Q: A phenylalanine, one of an adjacent pair on a helix, marks the site on this target, a DUF167 domain-containing protein. The binder is a nanobody.

The target is: MKEVIKVIVKPNASKFAIKKKDNYYIVSVKSVAENGKANMELIRELRKFFGRRVRIIRGVKSRKKIIEIS

The starting nanobody is: DVQLQESGGGLVQAGGSLRLSCAASGSISSLQPIGWWRQAPGKEREFVARIIFGRDIKLADSVKGRFTISIDSAENTLALQMNRLKPEDTAVYYCFAYNDDAYWGQGTQVTVSS

In silico complex, binder last:
Amino acid sequence: MKEVIKVIVKPNASKFAIKKKDNYYIVSVKSVAENGKANMELIRELRKFFGRRVRIIRGVKSRKKIIEIS
Amino acid sequence: DVQLQESGGGLVQAGGSLRLSCAASGSISSLQPIGWWRQAPGKEREFVARIIFGRDIKLADSVKGRFTISIDSAENTLALQMNRLKPEDTAVYYCFAYNDDAYWGQGTQVTVSS
């Protein structure tokens, strides 16, 4: 079954980190928010975290994203 | 590095039960998320159940009401209680954990005969 989560992305961080709040995640990525770099790091690291397929379904150009996990 | 070792697999008749365990090389409470995947012959590995931060539990629809996932802090193990087993539950079951990277066990075979 697919799972949908809300993520707030903090780009250009000193290290990668994931924090879970009650109804969303805060994800710090090391990459800058340009040329899709932050999105590529986000997807790669969330795939590791969940052990499942991950894609952005909403908010590609926004720090507030909707992520599908399948 | 985290090492994971599954145990408790075997052969069981349909309708039966099995309990799988996964031992971790460090404190299991620091592994978030932690869970179970399975892979049947000729199929992709599929999600079964997981726990995030010790309390956020998700099970696949195909196992809801039959499987229960839990952490035994005293034994430092992750458990999967599997009840009312069906032939389609036949697979290799893998323990999964995250601690800055993804870690997988080697798997334990569960075979459900009709």

How do they meet?

A: The nanobody covers target Phe49 and Phe50, with charged residues around the rim. Every structure and binding outcome here comes from computation rather than measurement. Numbering is sequential along each chain, with no antibody scheme.

Q: In round one, would you keep or drop A102S, in CDR3?

A: Either way; predicted binding hardly shifts. Binder Ala102 rests against target Lys48, and serine does likewise. Elsewhere, binder Asp56 settles against target Lys20, while binder Lys58 loses its packing with target Glu3. The starting design remains the current lead.

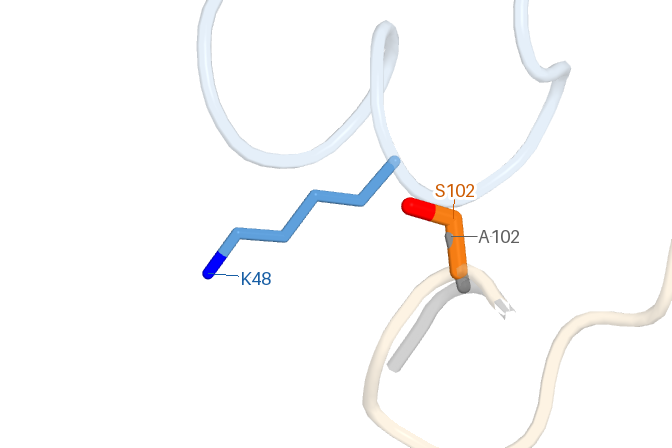
A102S beside target Lys48, with the old side chain gray, the new one orange and the target blue. In every panel, a dashed line is a polar contact in that particular model; only those that persist from model to model count as bonds in the text.

Q: Does Y98V, also in CDR3, retain, exceed or fall short of the current lead's binding?

A: It is predicted to fall far short. Binder Tyr98 lies against target Lys48 and Phe49, and with valine no reliable complex emerges. A short, branched side chain probably cannot span the surface the ring covers.

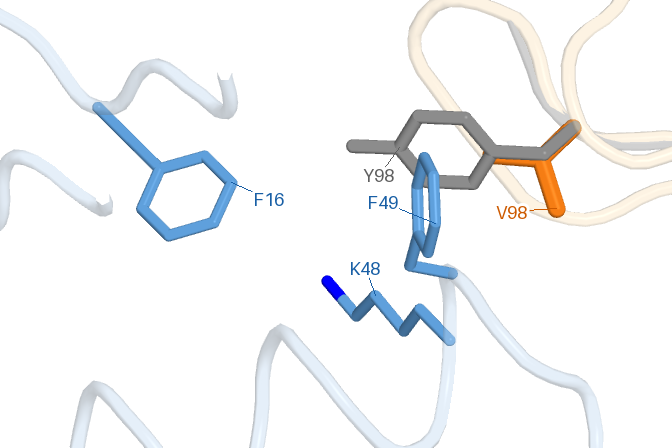
Y98V overlaid on the lead's pose, with target Phe16, Lys48 and Phe49.

Q: How does the nearby swap F96S affect recognition of the target?

A: Modelled recognition suffers badly. Binder Phe96 covers target Phe50 and Gly51, and the serine variant has no convincing placement. Glycine lets a ring approach the backbone closely, so small, polar serine likely leaves a gap.

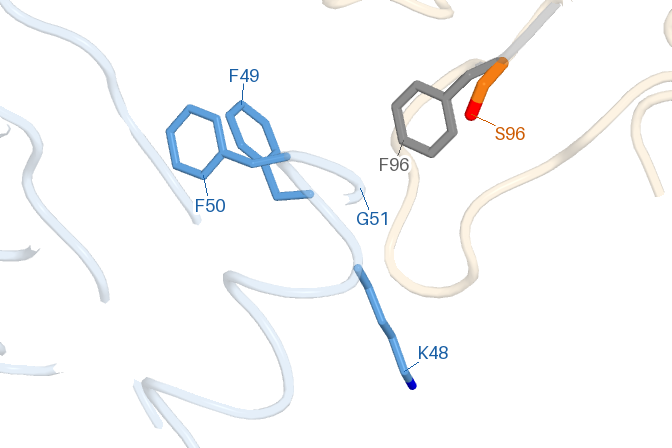
F96S overlaid on the lead's pose, with target Phe49, Phe50 and Gly51.

Q: Would you keep F53W in CDR2 together with D101N in CDR3?

A: Drop them; predicted binding suffers greatly. Binder Phe53 leans on target Lys20, while binder Asp101 only grazes target Lys48. The variant's binding position is uncertain, and this round alone cannot assign the blame.

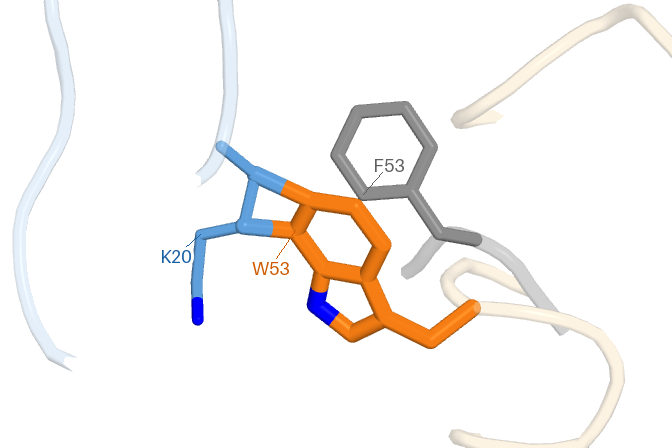
F53W beside target Lys20.

Q: Does F53K match, beat or trail the current lead?

A: It trails far behind in predicted binding. The ring against target Lys20 is gone, and no dependable arrangement results. Placing one positive charge beside another plausibly causes repulsion.

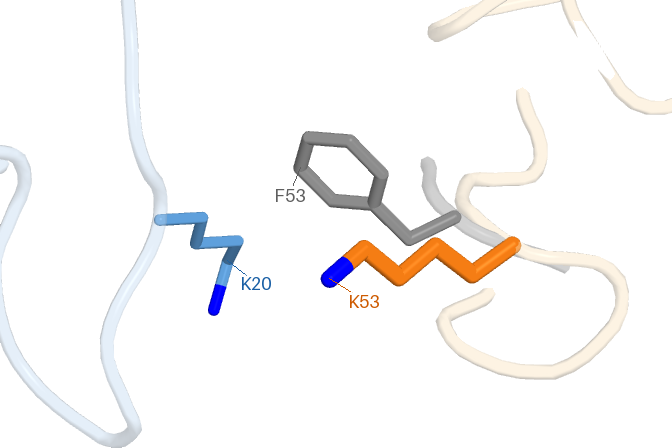
F53K overlaid on the lead's pose, with target Lys20.

Q: Can you help me understand what Y98H does to recognition?

A: Computed recognition drops sharply, with no clear way to dock. Histidine keeps a ring but is smaller and more polar than tyrosine, which suggests that aromatic character alone is not enough against target Lys48 and Phe49.

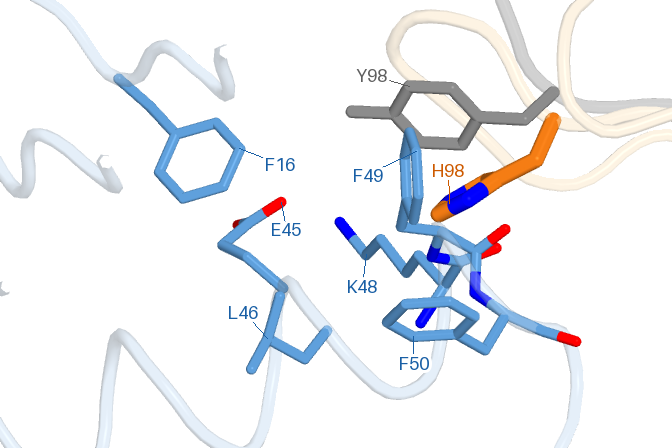
Y98H overlaid on the lead's pose, with target residues including Lys48 and Phe49.

Q: Would you keep or drop K58T, in CDR2?

A: Keep it; predicted binding improves, making this the current lead. Binder Lys58 lies against target Glu3, whereas threonine only brushes target Met1 and Glu3. Binder Arg50 now meets target Phe50, although it also nears the like-charged target Arg52. The shorter side chain may give Arg50 room to settle.

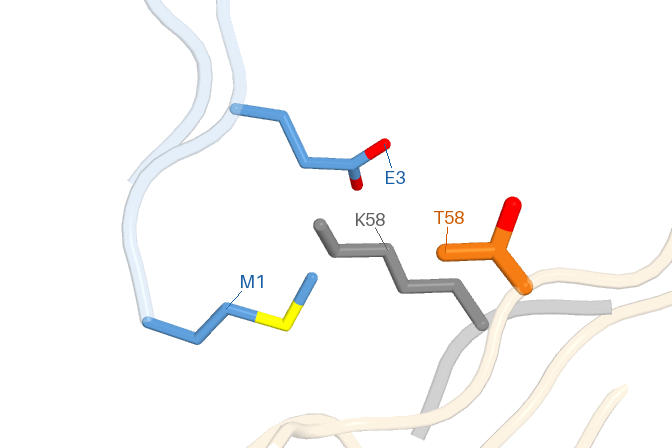
K58T beside target Met1 and Glu3.

Q: Does D101N alone retain, exceed or fall short of that lead's binding?

A: It retains it in the prediction, so the lead stands. Both aspartate and asparagine just skim target Lys48. This points to the bulky tryptophan as the likelier trouble in the earlier pair, though that pair lacks K58T.

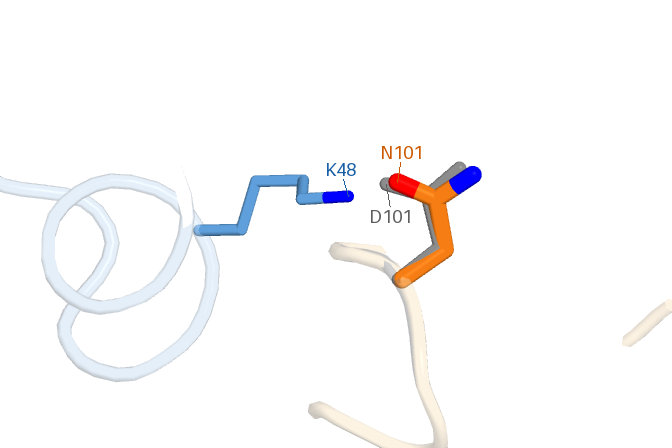
D101N beside target Lys48.

Q: What happens to recognition with R50S and T58I, both in CDR2?

A: It is predicted to suffer severely, and no trustworthy complex forms. Serine cannot reproduce binder Arg50's salt bridge to target Glu3 and probably misses target Phe50. That seems costlier than altering binder Thr58's faint contacts with target Met1 and Glu3, but neither swap is isolated.

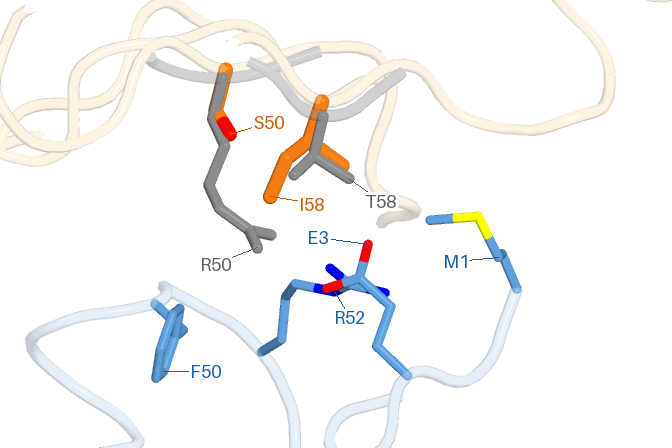
R50S and T58I with target Met1, Glu3, Phe50 and Arg52.

Q: Would you keep A102S now that the lead carries K58T?

A: Either way; expected binding stays about level, and alanine remains. Both small side chains sit against target Lys48, so the hydroxyl appears to add little.

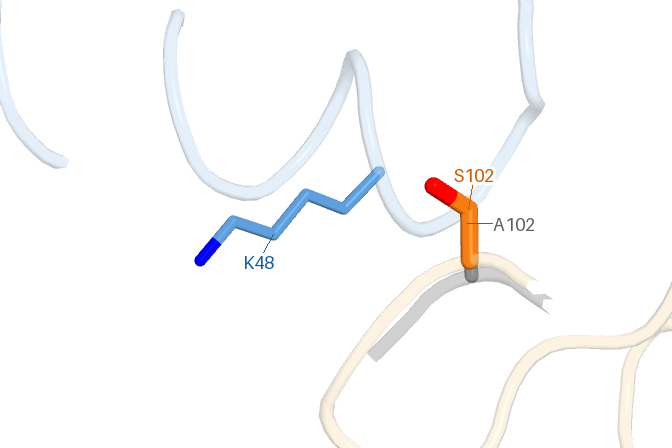
A102S beside target Lys48.

Q: Does D56Q, in CDR2, equal, exceed or fall short of the current lead?

A: It falls short in predicted binding. Binder Asp56 forms a salt bridge with target Lys20. Glutamine still touches that lysine and hydrogen-bonds to it, but a neutral amide apparently cannot replace the attraction of opposite charges.

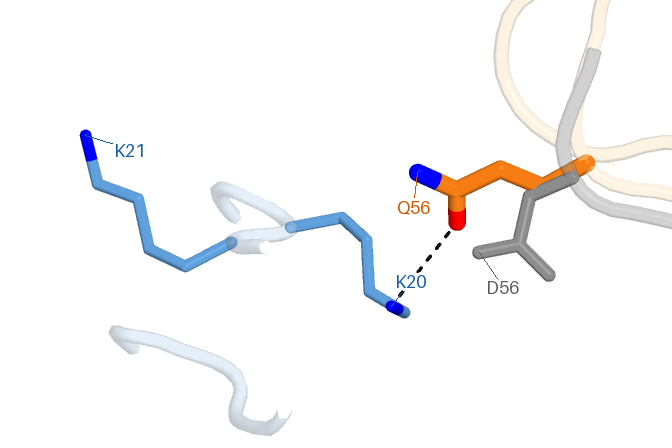
D56Q beside target Lys20 and Lys21.

Q: How does I34V, in CDR1, affect recognition?

A: Modelled recognition improves, and the swap joins K58T in the current lead. Neither isoleucine nor valine makes lasting contact with the target, so the contacts do not explain the gain.

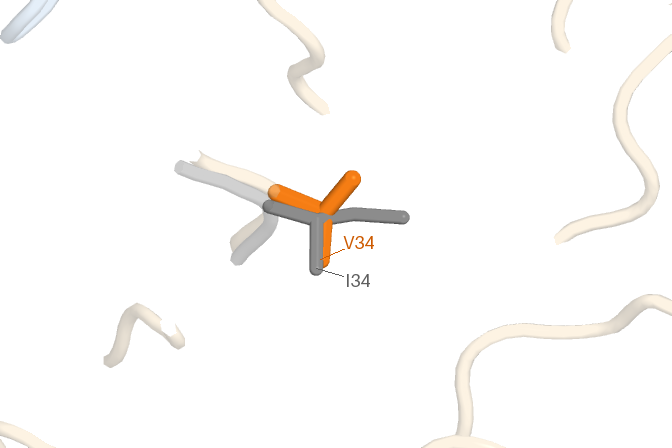
I34V, with no target residue near enough to draw.

Q: Keep or drop P33V in CDR1 combined with I52F in CDR2?

A: Drop them; computed binding suffers heavily. Binder Pro33 touches target Phe49, and binder Ile52 fits against target Lys20, Tyr25 and Phe49. The variant cannot be placed with confidence. A larger ring may crowd that space, or losing proline may alter the loop.

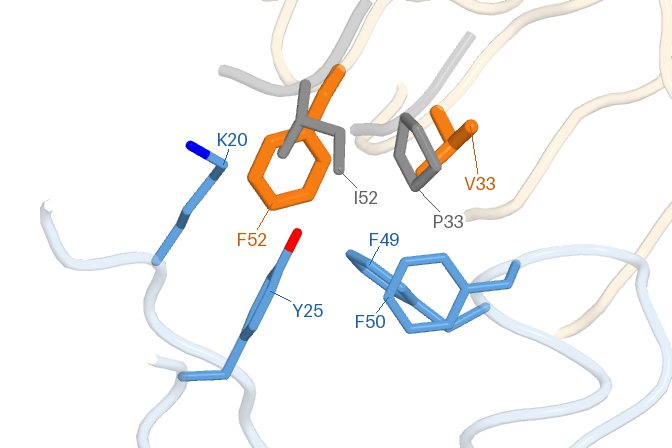
P33V and I52F with target Lys20, Tyr25, Phe49 and Phe50.

Q: Does F53D retain the current lead's binding, exceed it or fall short?

A: It is predicted to retain it, and the lead keeps Phe53. Aspartate makes only glancing contact with target Lys20, but its negative charge may offset the lost packing. That would fit the poor showing of lysine here.

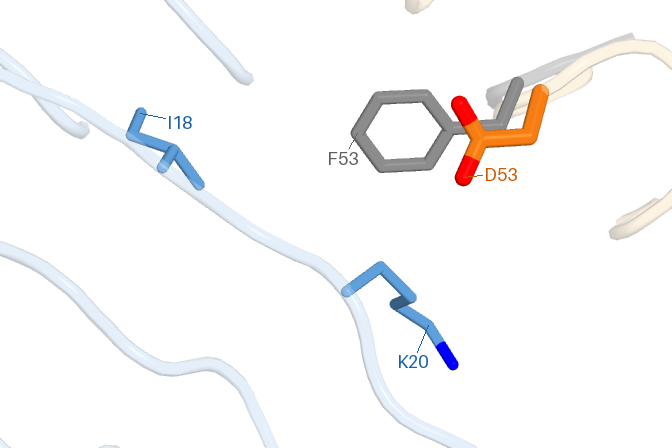
F53D beside target Ile18 and Lys20.

Q: What do F96Y and Y98L together do to recognition?

A: Predicted recognition is far poorer, with no settled binding position. In the lead, binder Phe96 covers target Phe49, Phe50 and Gly51, while binder Tyr98 covers target Lys48 and Phe49. Burying a hydroxyl at one position or losing the ring at the other could each be responsible.

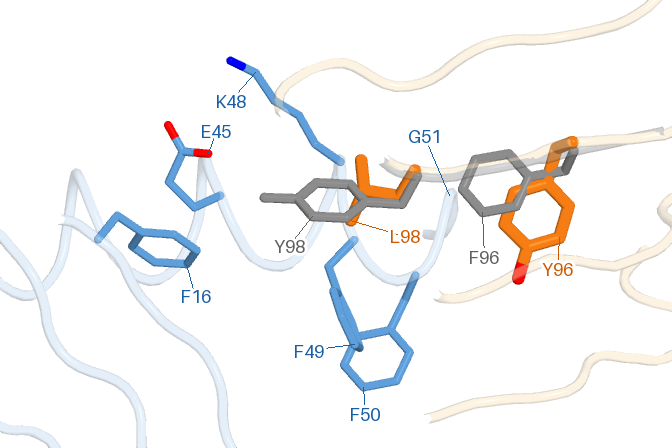
F96Y and Y98L overlaid on the lead's pose, with target residues including Lys48, Phe49, Phe50 and Gly51.

Q: Would you keep D56E paired with F96E?

A: Drop them; expected binding falls steeply, and the complex is poorly defined. D56E preserves the charge facing target Lys20 but lengthens the side chain. F96E puts a charge against the target's phenylalanines, the likelier problem given F96S, though this round cannot separate the two.

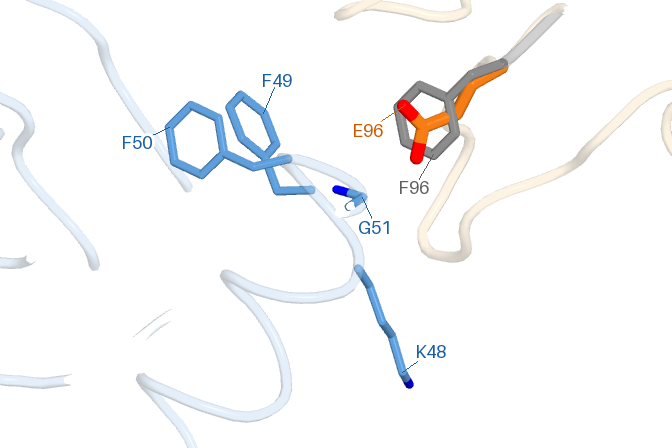
F96E overlaid on the lead's pose, with target Phe49, Phe50 and Gly51.

Q: Does P33L with the CDR2 swap L59I retain, exceed or fall short of the current lead's binding?

A: It far exceeds it in the prediction, and both swaps are kept. Binder Pro33 touches target Phe49, whereas leucine reaches Phe50 as well. Binder residue 59 only skims target Met1, before and after. Wider hydrophobic coverage is a plausible explanation, but the credit belongs to the pair.

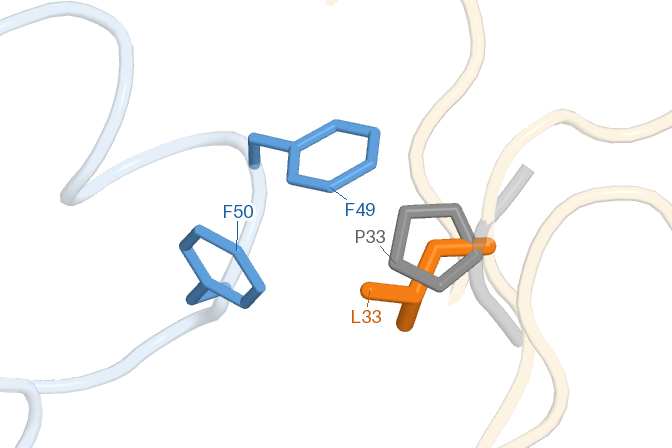
P33L beside target Phe49 and Phe50.

Q: Which design is best overall?

A: The one carrying P33L, I34V, K58T and L59I. Its interface is confidently modelled, and its predicted binding is far better than the starting nanobody's.

Its sequence is: DVQLQESGGGLVQAGGSLRLSCAASGSISSLQLVGWWRQAPGKEREFVARIIFGRDITIADSVKGRFTISIDSAENTLALQMNRLKPEDTAVYYCFAYNDDAYWGQGTQVTVSS

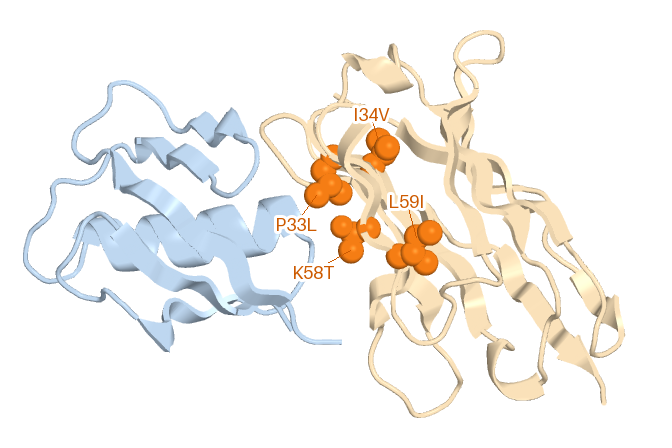
The whole final complex, with the target pale blue, the binder pale orange and the changed side chains as orange spheres.

Q: What does this target want from a binder?

A: The predictions favor broad hydrophobic cover from target Lys48 to Gly51. That means binder Phe96 and Tyr98, supported by Ile52 and by Leu33, whose gain comes in company with Ile59. Framework Trp37 also hydrogen-bonds to the backbone of target Gly51, though no swap tests it.

At the rim they favor opposite charges, most clearly binder Asp56 with target Lys20. Binder Arg50 pairs with target Glu3, and the untested binder Glu44 with target Arg53. Binder Asp101 bridges to target Lys48 in the final complex, although asparagine is tolerated earlier. The smaller Val34 and Thr58 help the binder despite little or no target contact, position 53 accepts phenylalanine or aspartate, and position 102 accepts alanine or serine.

The predictions argue against shrinking the binder's rings at 96 and 98, neutralising Asp56, or placing a positive charge at 53. Tryptophan at 53, phenylalanine at 52 and the loss of Arg50 also look risky, though that evidence comes from paired swaps.